Biochemist: The target is a Roadblock/LAMTOR2 domain-containing protein from Methylococcales, and the binder is a nanobody, each numbered sequentially along its chain.

Target: MYAKTLLHLKDLDNSSIDIEASILASTDGLVISTTLPFETAADNIGAICAGAFLLGHHTSKECVVGMLEQVSIKCKEKSIVITHAGEELILAVIIKPYTDYEQLNFNLKQSIEKIATVIG

Starting nanobody: QVQLVESGGGSVQPGESLRLSCQASGRNPSMPRMAWYRQAPGKQRELVARITILDFTKYGDSAWGRFTISRDNTRNTVYLQMTSLNVEDTAVYYCNGGKTPLARLLGEGDYWGRGTQVTVSS

In silico complex, binder last:
């Protein structure tokens, strides 16, 4: 499971020069696999990303604006984009400035589908 | 460590509605997946509906189109709204909650409530 999902995350990272890293975690914050160096507080990154997505989900529900598709945290030099990966996982990517978000979302969807076949 | 308590069961006539509730309490009661199961006399326990913390739902064949599962994550409560009840819906309804896949691999099993009786009769 870990090794196979990690391969799909590496493929995702390689789909664009602007994708720097990716994190696959459960909705309660457990990191399943990541392309970040493990020593960079990986135990906290899953919780932070999952928390951000769940807060976005709660917001969309309370404001009655429909099902949450993704959370984007846009910073001056990089962004974090977080989406659900099936029903119990989230997928987060750290990206440089990106001009083709349709292509990004396509690559995310493809990676999520491949991950789903491994998770079962 | 987590206790599930069902409520809202009772006796109704065919065609009527009931709303079941299940509240999780205890240490860290937030459940990634919650579900309703039911068991009628002489039958196996069957899935009625389940819902994830992101509100993804799945319904058993017997519930499709008539029942709605929902959850309030701020109250750690799951609901089952049952409409158009018929005699075949008579059963004990059980609340179920599961920890993450990793917690289950570490030996943490699912949590079950004691059940609440629903009886549909003329």
């Amino acid at each position: 499971m870990y090794a196979k999902t990690l391969l799909h995350l590496k493929d995702l990272d390689n789909s664009s020069i602007d994708i720097e890293a990716s994190i696959l975690a459960s909705t309660d914050g457990l990191v399943i696999s990541t392309t970040l160096p493990f020593e960079t507080a990986a135990d906290n990154i899953g919780a932070i990303c999952a928390g951000a997505f769940l807060l976005g989900h709660h917001t969309s529900k309370e404001c009655v604006v429909g099902m949450l598709e993704q959370v984007s945290i846009k910073c001056k030099e990089k962004s974090i984009v977080i989406t659900h990966a099936g029903e119990e996982l989230i997928l987060a990517v750290i990206i440089k400035p990106y001009t083709d978000y349709e292509q990004l979302n396509f690559n995310l969807k493809q990676s999520i589908e491949k991950i789903a076949t491994v998770i079962g | 460590q987590v206790q599930l308590v069902e409520s809202g069961g009772g006796s109704v006539q065919p065609g009527e509605s009931l709303r079941l509730s299940c509240q999780a309490s205890g240490r860290n009661p937030s459940m990634p997946r919650m579900a309703w199961y039911r068991q009628a006399p002489g039958k196996q326990r069957e899935l009625v509906a389940r819902i994830t913390i992101l509100d993804f739902t799945k319904y058993g064949d017997s519930a499709w189109g008539r029942f709605t599962i929902s959850r309030d994550n701020t109250r750690n409560t799951v609901y089952l709204q049952m409409t158009s009840l018929n005699v075949e819906d008579t059963a004990v309804y059980y609340c179920n909650g599961g920890k993450t896949p990793l917690a289950r691999l570490l030996g943490e099993g699912d949590y079950w409530g004691r059940g609440t009786q629903v009886t549909v009769s003329s």

What is the site like?

Structural biologist: It spans the target's helical F53, L54, H57 and K61, strand residues S26 and H84, and loops bearing acidic D28, E87 and E88. All structures and outcomes here are computed, not measured. The starting nanobody, our first reference, has no reliable placement on the target.

Biochemist: What does F to E at position 56, in CDR2, do?

Structural biologist: Predicted affinity falls. A carboxylate replaces an aromatic ring, but neither design docks clearly enough to show why that matters.

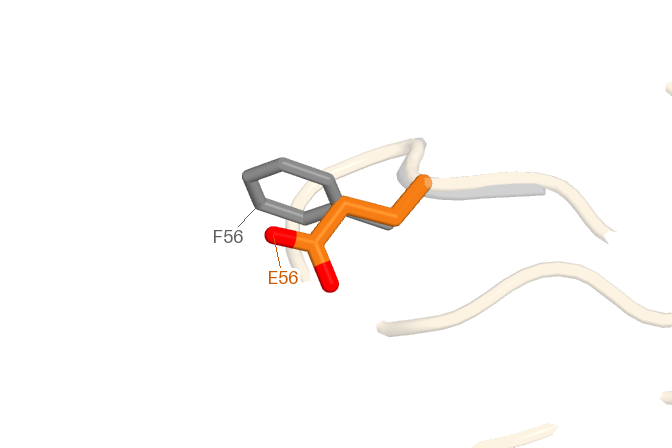
F to E at position 56, old binder overlaid on the new pose, with the old side chain gray, the new orange, and no target residue (otherwise blue) within range. Each close-up shows one of several predicted models, with close polar atoms joined by dashes; the text goes by what most predictions agree on, which may be fewer bonds.

Biochemist: And L to F at position 54 with F to W at position 56?

Structural biologist: That variant is a poorer predicted binder. Both CDR2 side chains grow, and the placement stays uncertain.

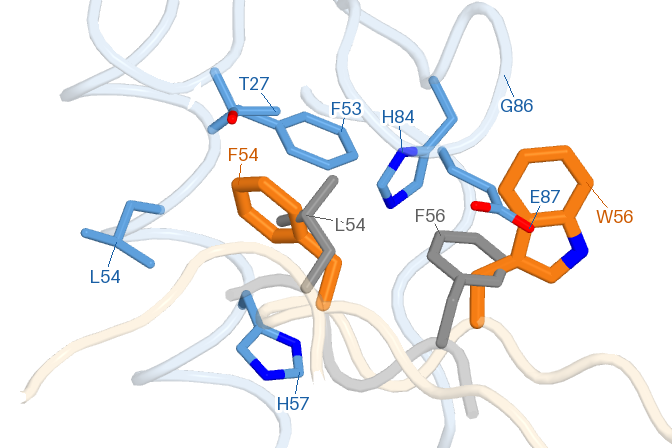
L to F at position 54 and F to W at position 56, with target F53, H57 and H84.

Biochemist: What about L to H at position 54?

Structural biologist: Computed binding goes down. Histidine is more polar than leucine, but there are no dependable contacts to interpret.

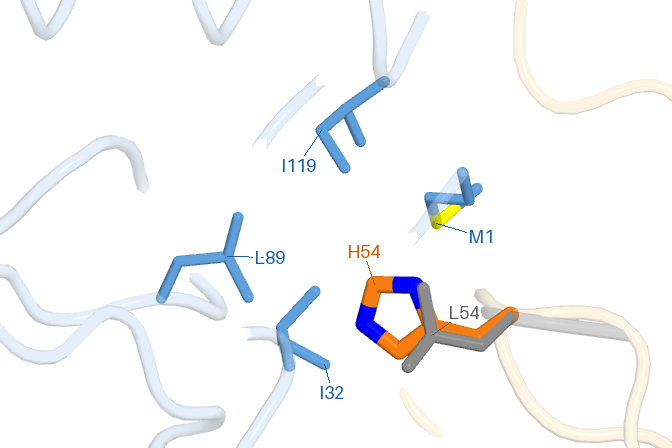
L to H at position 54, old binder overlaid on the new pose, with target I32 and L89.

Biochemist: In CDR3, L to Q at position 102?

Structural biologist: It is predicted to weaken binding. An amide replaces a hydrophobic group, again without a settled complex.

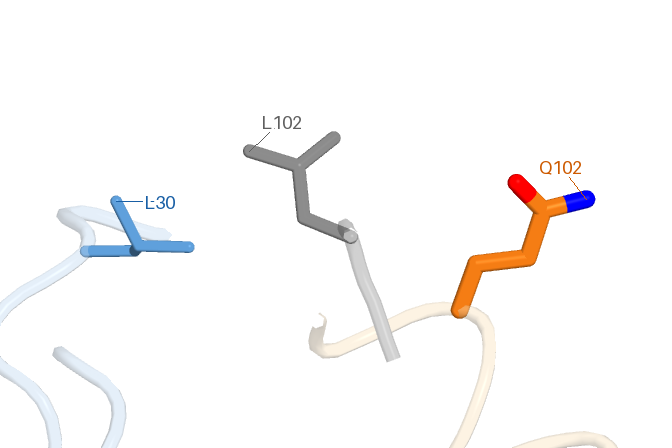
L to Q at position 102, with target L30.

Biochemist: Suppose L to H at position 54 comes with D to N at position 55?

Structural biologist: The pair is predicted to be damaging. CDR2 loses a negative charge, though the uncertain docking leaves the cause open.

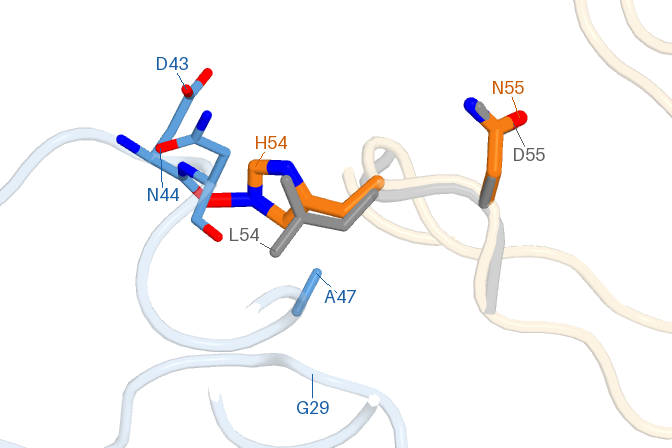
L to H at position 54 and D to N at position 55, overlaid on the new pose, with target D43 and N44.

Biochemist: And L to P at position 54?

Structural biologist: Predicted affinity falls here too. Proline restricts the backbone, but no trustworthy structure links that to the loss.

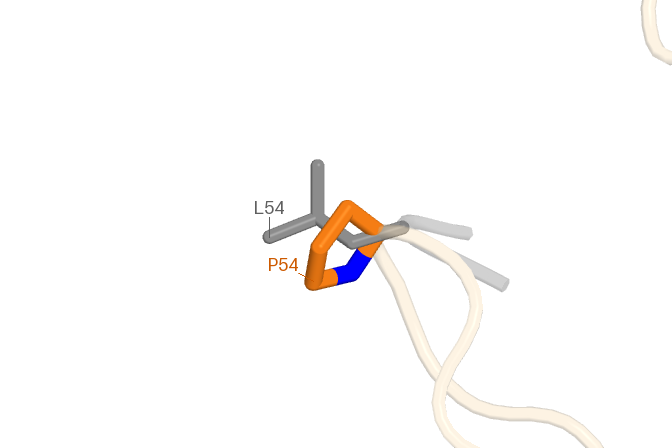
L to P at position 54, overlaid on the new pose, with no target residue nearby.

Biochemist: How about I to V at position 53 with F to Y at position 56?

Structural biologist: It is a poorer predicted binder. Trimming one CDR2 side chain and adding a hydroxyl to another leaves the placement unresolved. The start remains the reference.

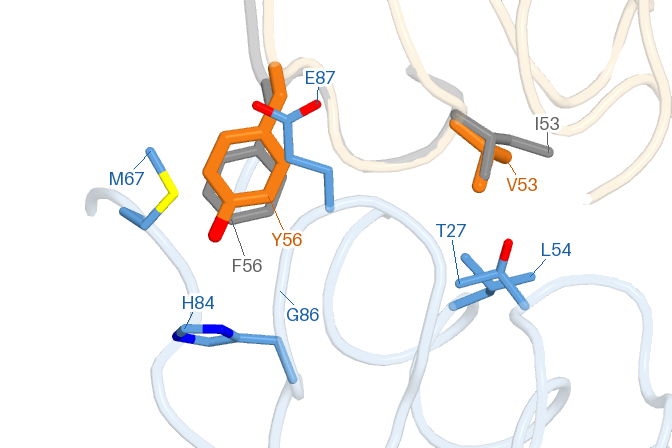
I to V at position 53 and F to Y at position 56, with target T27, L54 and H84.

Biochemist: What does T to G at position 100, in CDR3, do?

Structural biologist: Predicted affinity rises, making this the reference. The nanobody now adopts a credible pose, with its G100 backbone hydrogen-bonded to target D28. Glycine's flexibility may let the loop turn its backbone toward that carboxylate.

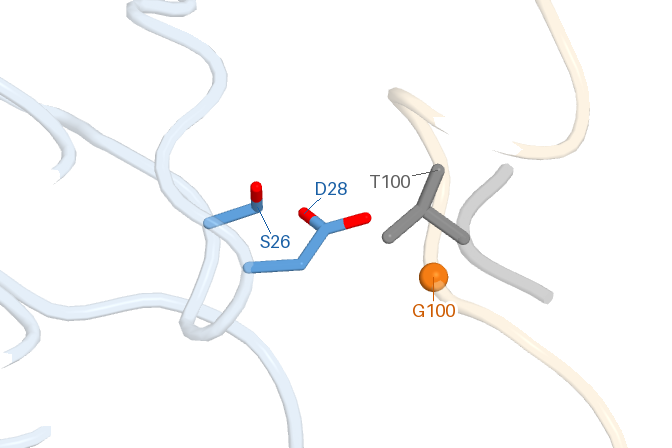
T to G at position 100, with target S26 and D28.

Biochemist: From there, I to V at position 53 with G to H at position 100?

Structural biologist: Computed binding goes down. V53 still meets target L54 and adds T27. H100 rests against target S26, but the backbone bonds from binder positions 100 and 102 to D28 disappear, as does P101's contact with S26. Histidine may displace CDR3, although its effect isn't isolated.

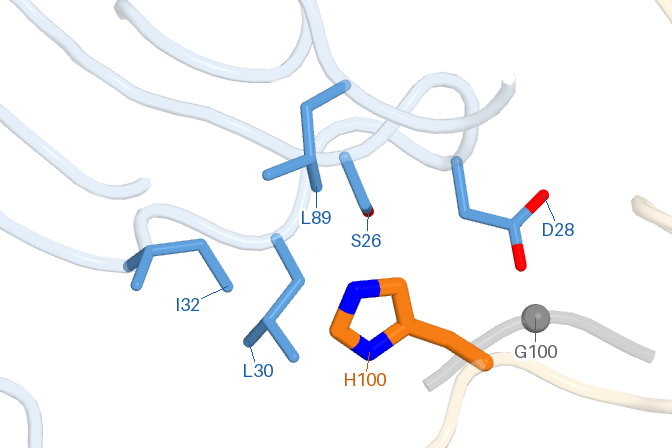
G to H at position 100, with target S26, D28 and L30.

Biochemist: And L to K at position 102 with L to F at position 105, both in CDR3?

Structural biologist: Together they are predicted to strengthen binding, and both enter the reference. Like the leucine, K102 bonds to target D28 through its backbone and lies against L30, which suits lysine's long hydrocarbon stem. Neither residue at 105 makes a lasting contact, and G100 loses its D28 bond, so the contacts don't explain the gain.

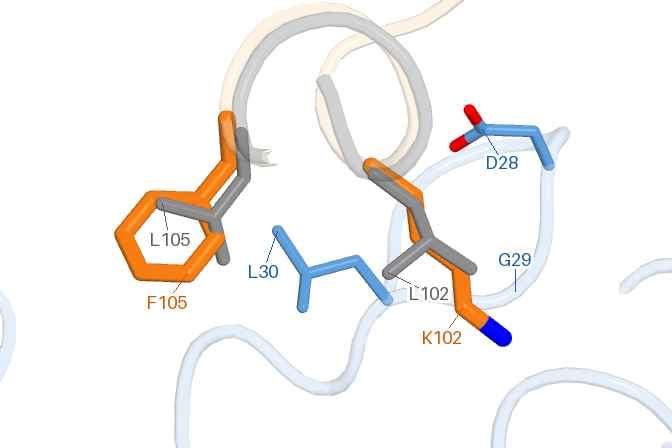
L to K at position 102 and L to F at position 105, with target D28, G29 and L30.

Biochemist: What about R to I at position 33, in CDR1, with G to Q at position 98 and P to K at position 101, in CDR3?

Structural biologist: They are predicted to be tolerated, with binding about level, so the reference stays. I33 sits against target E88, which R33 only grazes. K101 keeps proline's contacts with target S26 and E88, adding L89, a backbone bond to D28 and a salt bridge to E88. Binder F56 gains target G86, while position 98 has no stable partner. Extra contacts need not raise predicted affinity.

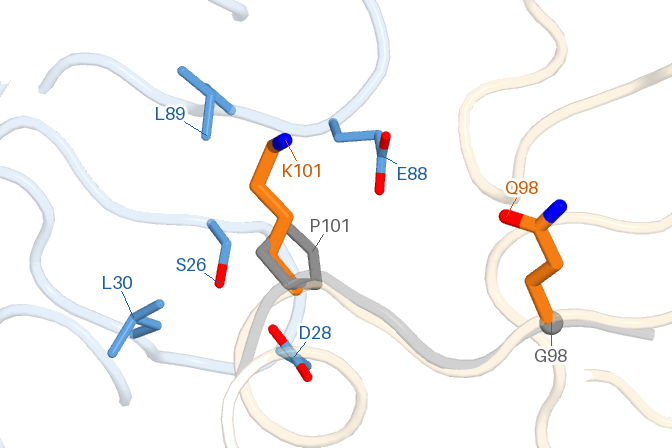
P to K at position 101 and G to Q at position 98, with target S26, D28 and E88.

Biochemist: Back in CDR2, D to G at position 55?

Structural biologist: This substitution is predicted to be damaging. D55 lies against target H57, hydrogen-bonds to it and forms a salt bridge with K61, whereas glycine merely brushes H57 and M67. Binder L54 also loses H57, though F56 gains M67. The carboxylate probably anchors CDR2 to the helix.

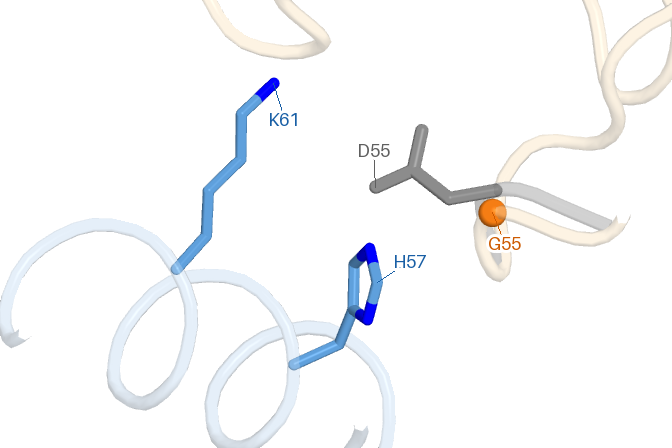
D to G at position 55, with target H57 and K61.

Biochemist: And just R to I at position 33 with P to K at position 101?

Structural biologist: Predicted affinity falls sharply. No reliable pose remains to compare with P101's fit against target S26 and E88. The tolerated triple differs only by having Q98, so glutamine appears to help in this background, perhaps by shaping CDR3.

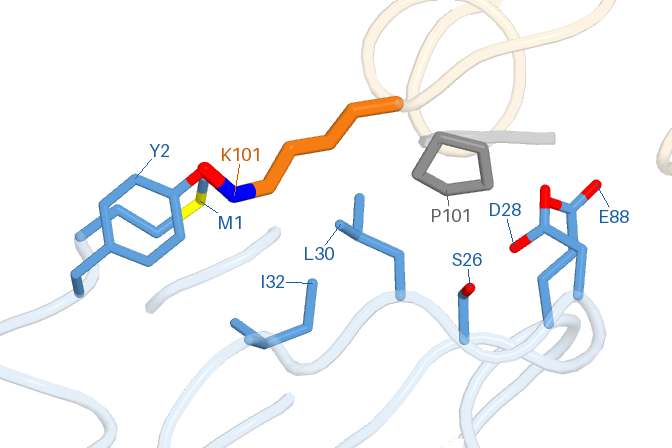
P to K at position 101, with target S26, D28 and E88.

Biochemist: What of L to E at position 54, F to Y at position 56 and G to H at position 100?

Structural biologist: That is a far poorer predicted binder, and its docking becomes uncertain. In the reference, binder L54 nestles among target T27, F53, L54 and H57, F56 lies against H84 and E87, and G100 skims D28. Burying a charge or crowding CDR3 could be costly, but the effects can't be separated.

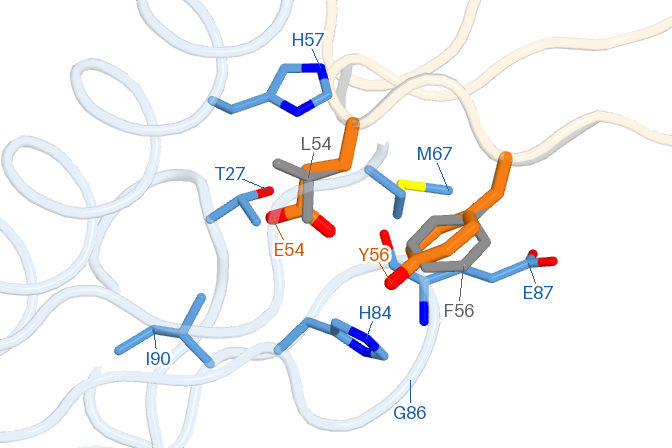
L to E at position 54 and F to Y at position 56, overlaid on the earlier pose, with target T27, H57 and H84.

Biochemist: How does A to N at position 103 fare?

Structural biologist: Computed binding goes down. This CDR3 position loses its backbone bond to target D28 and only grazes M1, although G100 regains its own D28 bond. The smaller alanine may fit the turn better.

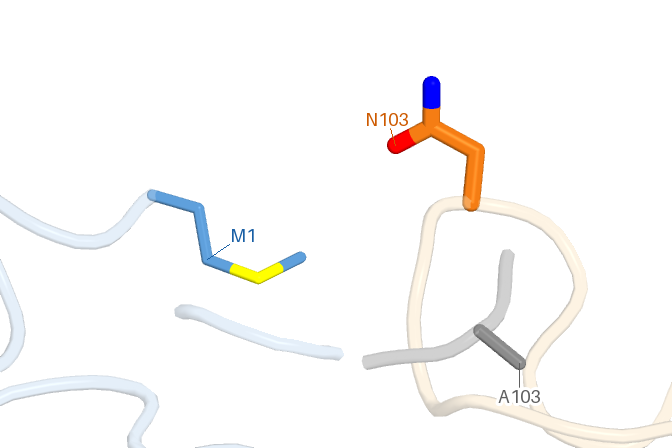
A to N at position 103, old binder overlaid on the new pose, with target M1.

Biochemist: And R to K at position 33, T to R at position 52 and K to R at position 102, one in each CDR?

Structural biologist: They are predicted to weaken binding greatly. R52 forms salt bridges with target E87 and E88, where threonine hardly reaches E87. R102 keeps lysine's contacts and adds a bond to target G29's backbone, and F56 gains M67. However, position 33 loses its light touch on E88, and framework R71 loses its backbone bond to target K61. Bulky R52 might shift the nanobody, but the contacts don't readily explain so large a drop.

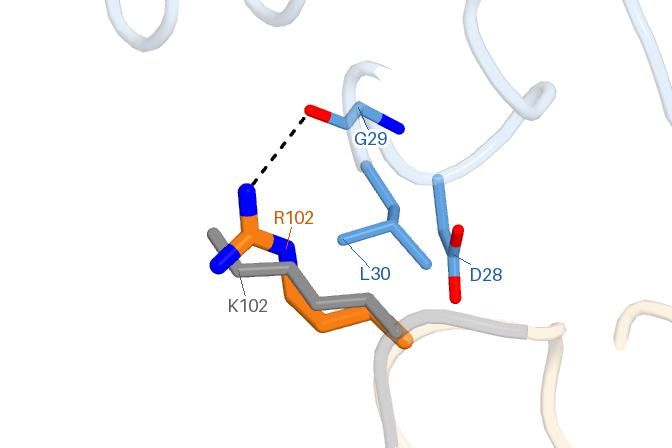
K to R at position 102, with target D28, G29 and L30.

Biochemist: What about P to G at position 32, R to I at position 33 and G to Q at position 98?

Structural biologist: This variant is a better predicted binder and becomes the reference. In CDR1, G32 gives up proline's faint contact with target T27, while I33 sits more closely against E88 than arginine does. Q98 has no steady partner. Binder T52 gains a hydrogen bond to target E87's backbone, and binder L54 loses target L54. The loops may settle differently, but no single substitution can take the credit.

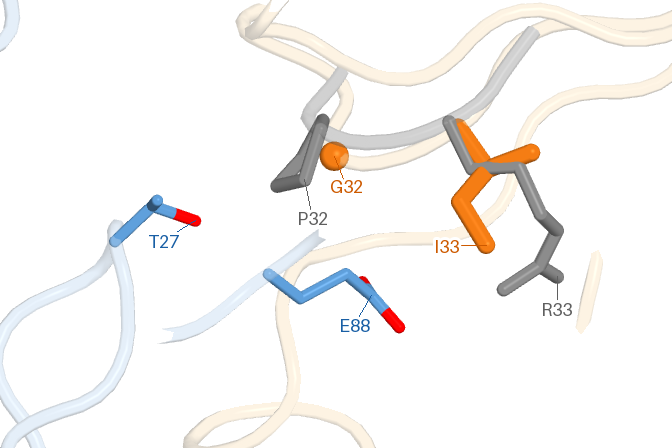
R to I at position 33 and P to G at position 32, with target T27 and E88.

Biochemist: Which design is best overall?

Structural biologist: That one, carrying G32, I33, Q98, G100, K102 and F105. It is a far better predicted binder than the start, with moderate confidence in its modelled interface.

Final nanobody: QVQLVESGGGSVQPGESLRLSCQASGRNPSMGIMAWYRQAPGKQRELVARITILDFTKYGDSAWGRFTISRDNTRNTVYLQMTSLNVEDTAVYYCNGQKGPKARFLGEGDYWGRGTQVTVSS

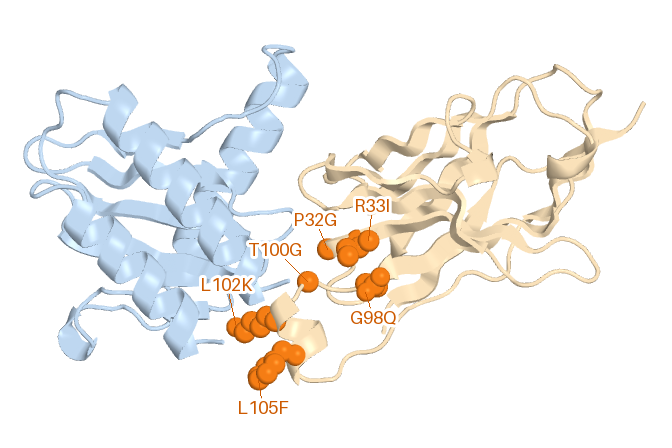
The final complex, target pale blue and binder pale orange, with side chains that differ from the start as orange spheres.

Biochemist: So what does this target want from a binder?

Structural biologist: The predictions favor a CDR2 with hydrophobic I53 and L54 against the target's helix and T27, acidic D55 facing H57 and K61, and aromatic F56 against H84 and E87. In CDR3, they favor glycine at 100, proline at 101 and small alanine at 103, with the backbone of 102 and 103 bonding to target D28 and a long side chain at 102 covering L30. Binder R50 and R104 pair with target E87 and E88 respectively, though neither arginine is varied, while T52 and I33 add a hydrogen bond and packing there.

They disfavor removing the carboxylate at 55, asparagine at 103, and the combinations placing glutamate at 54, histidine at 100 or arginine at 52, as well as I33 with K101 unless Q98 accompanies them. Even beside these acidic loops, variants with extra salt bridges bring no predicted gain.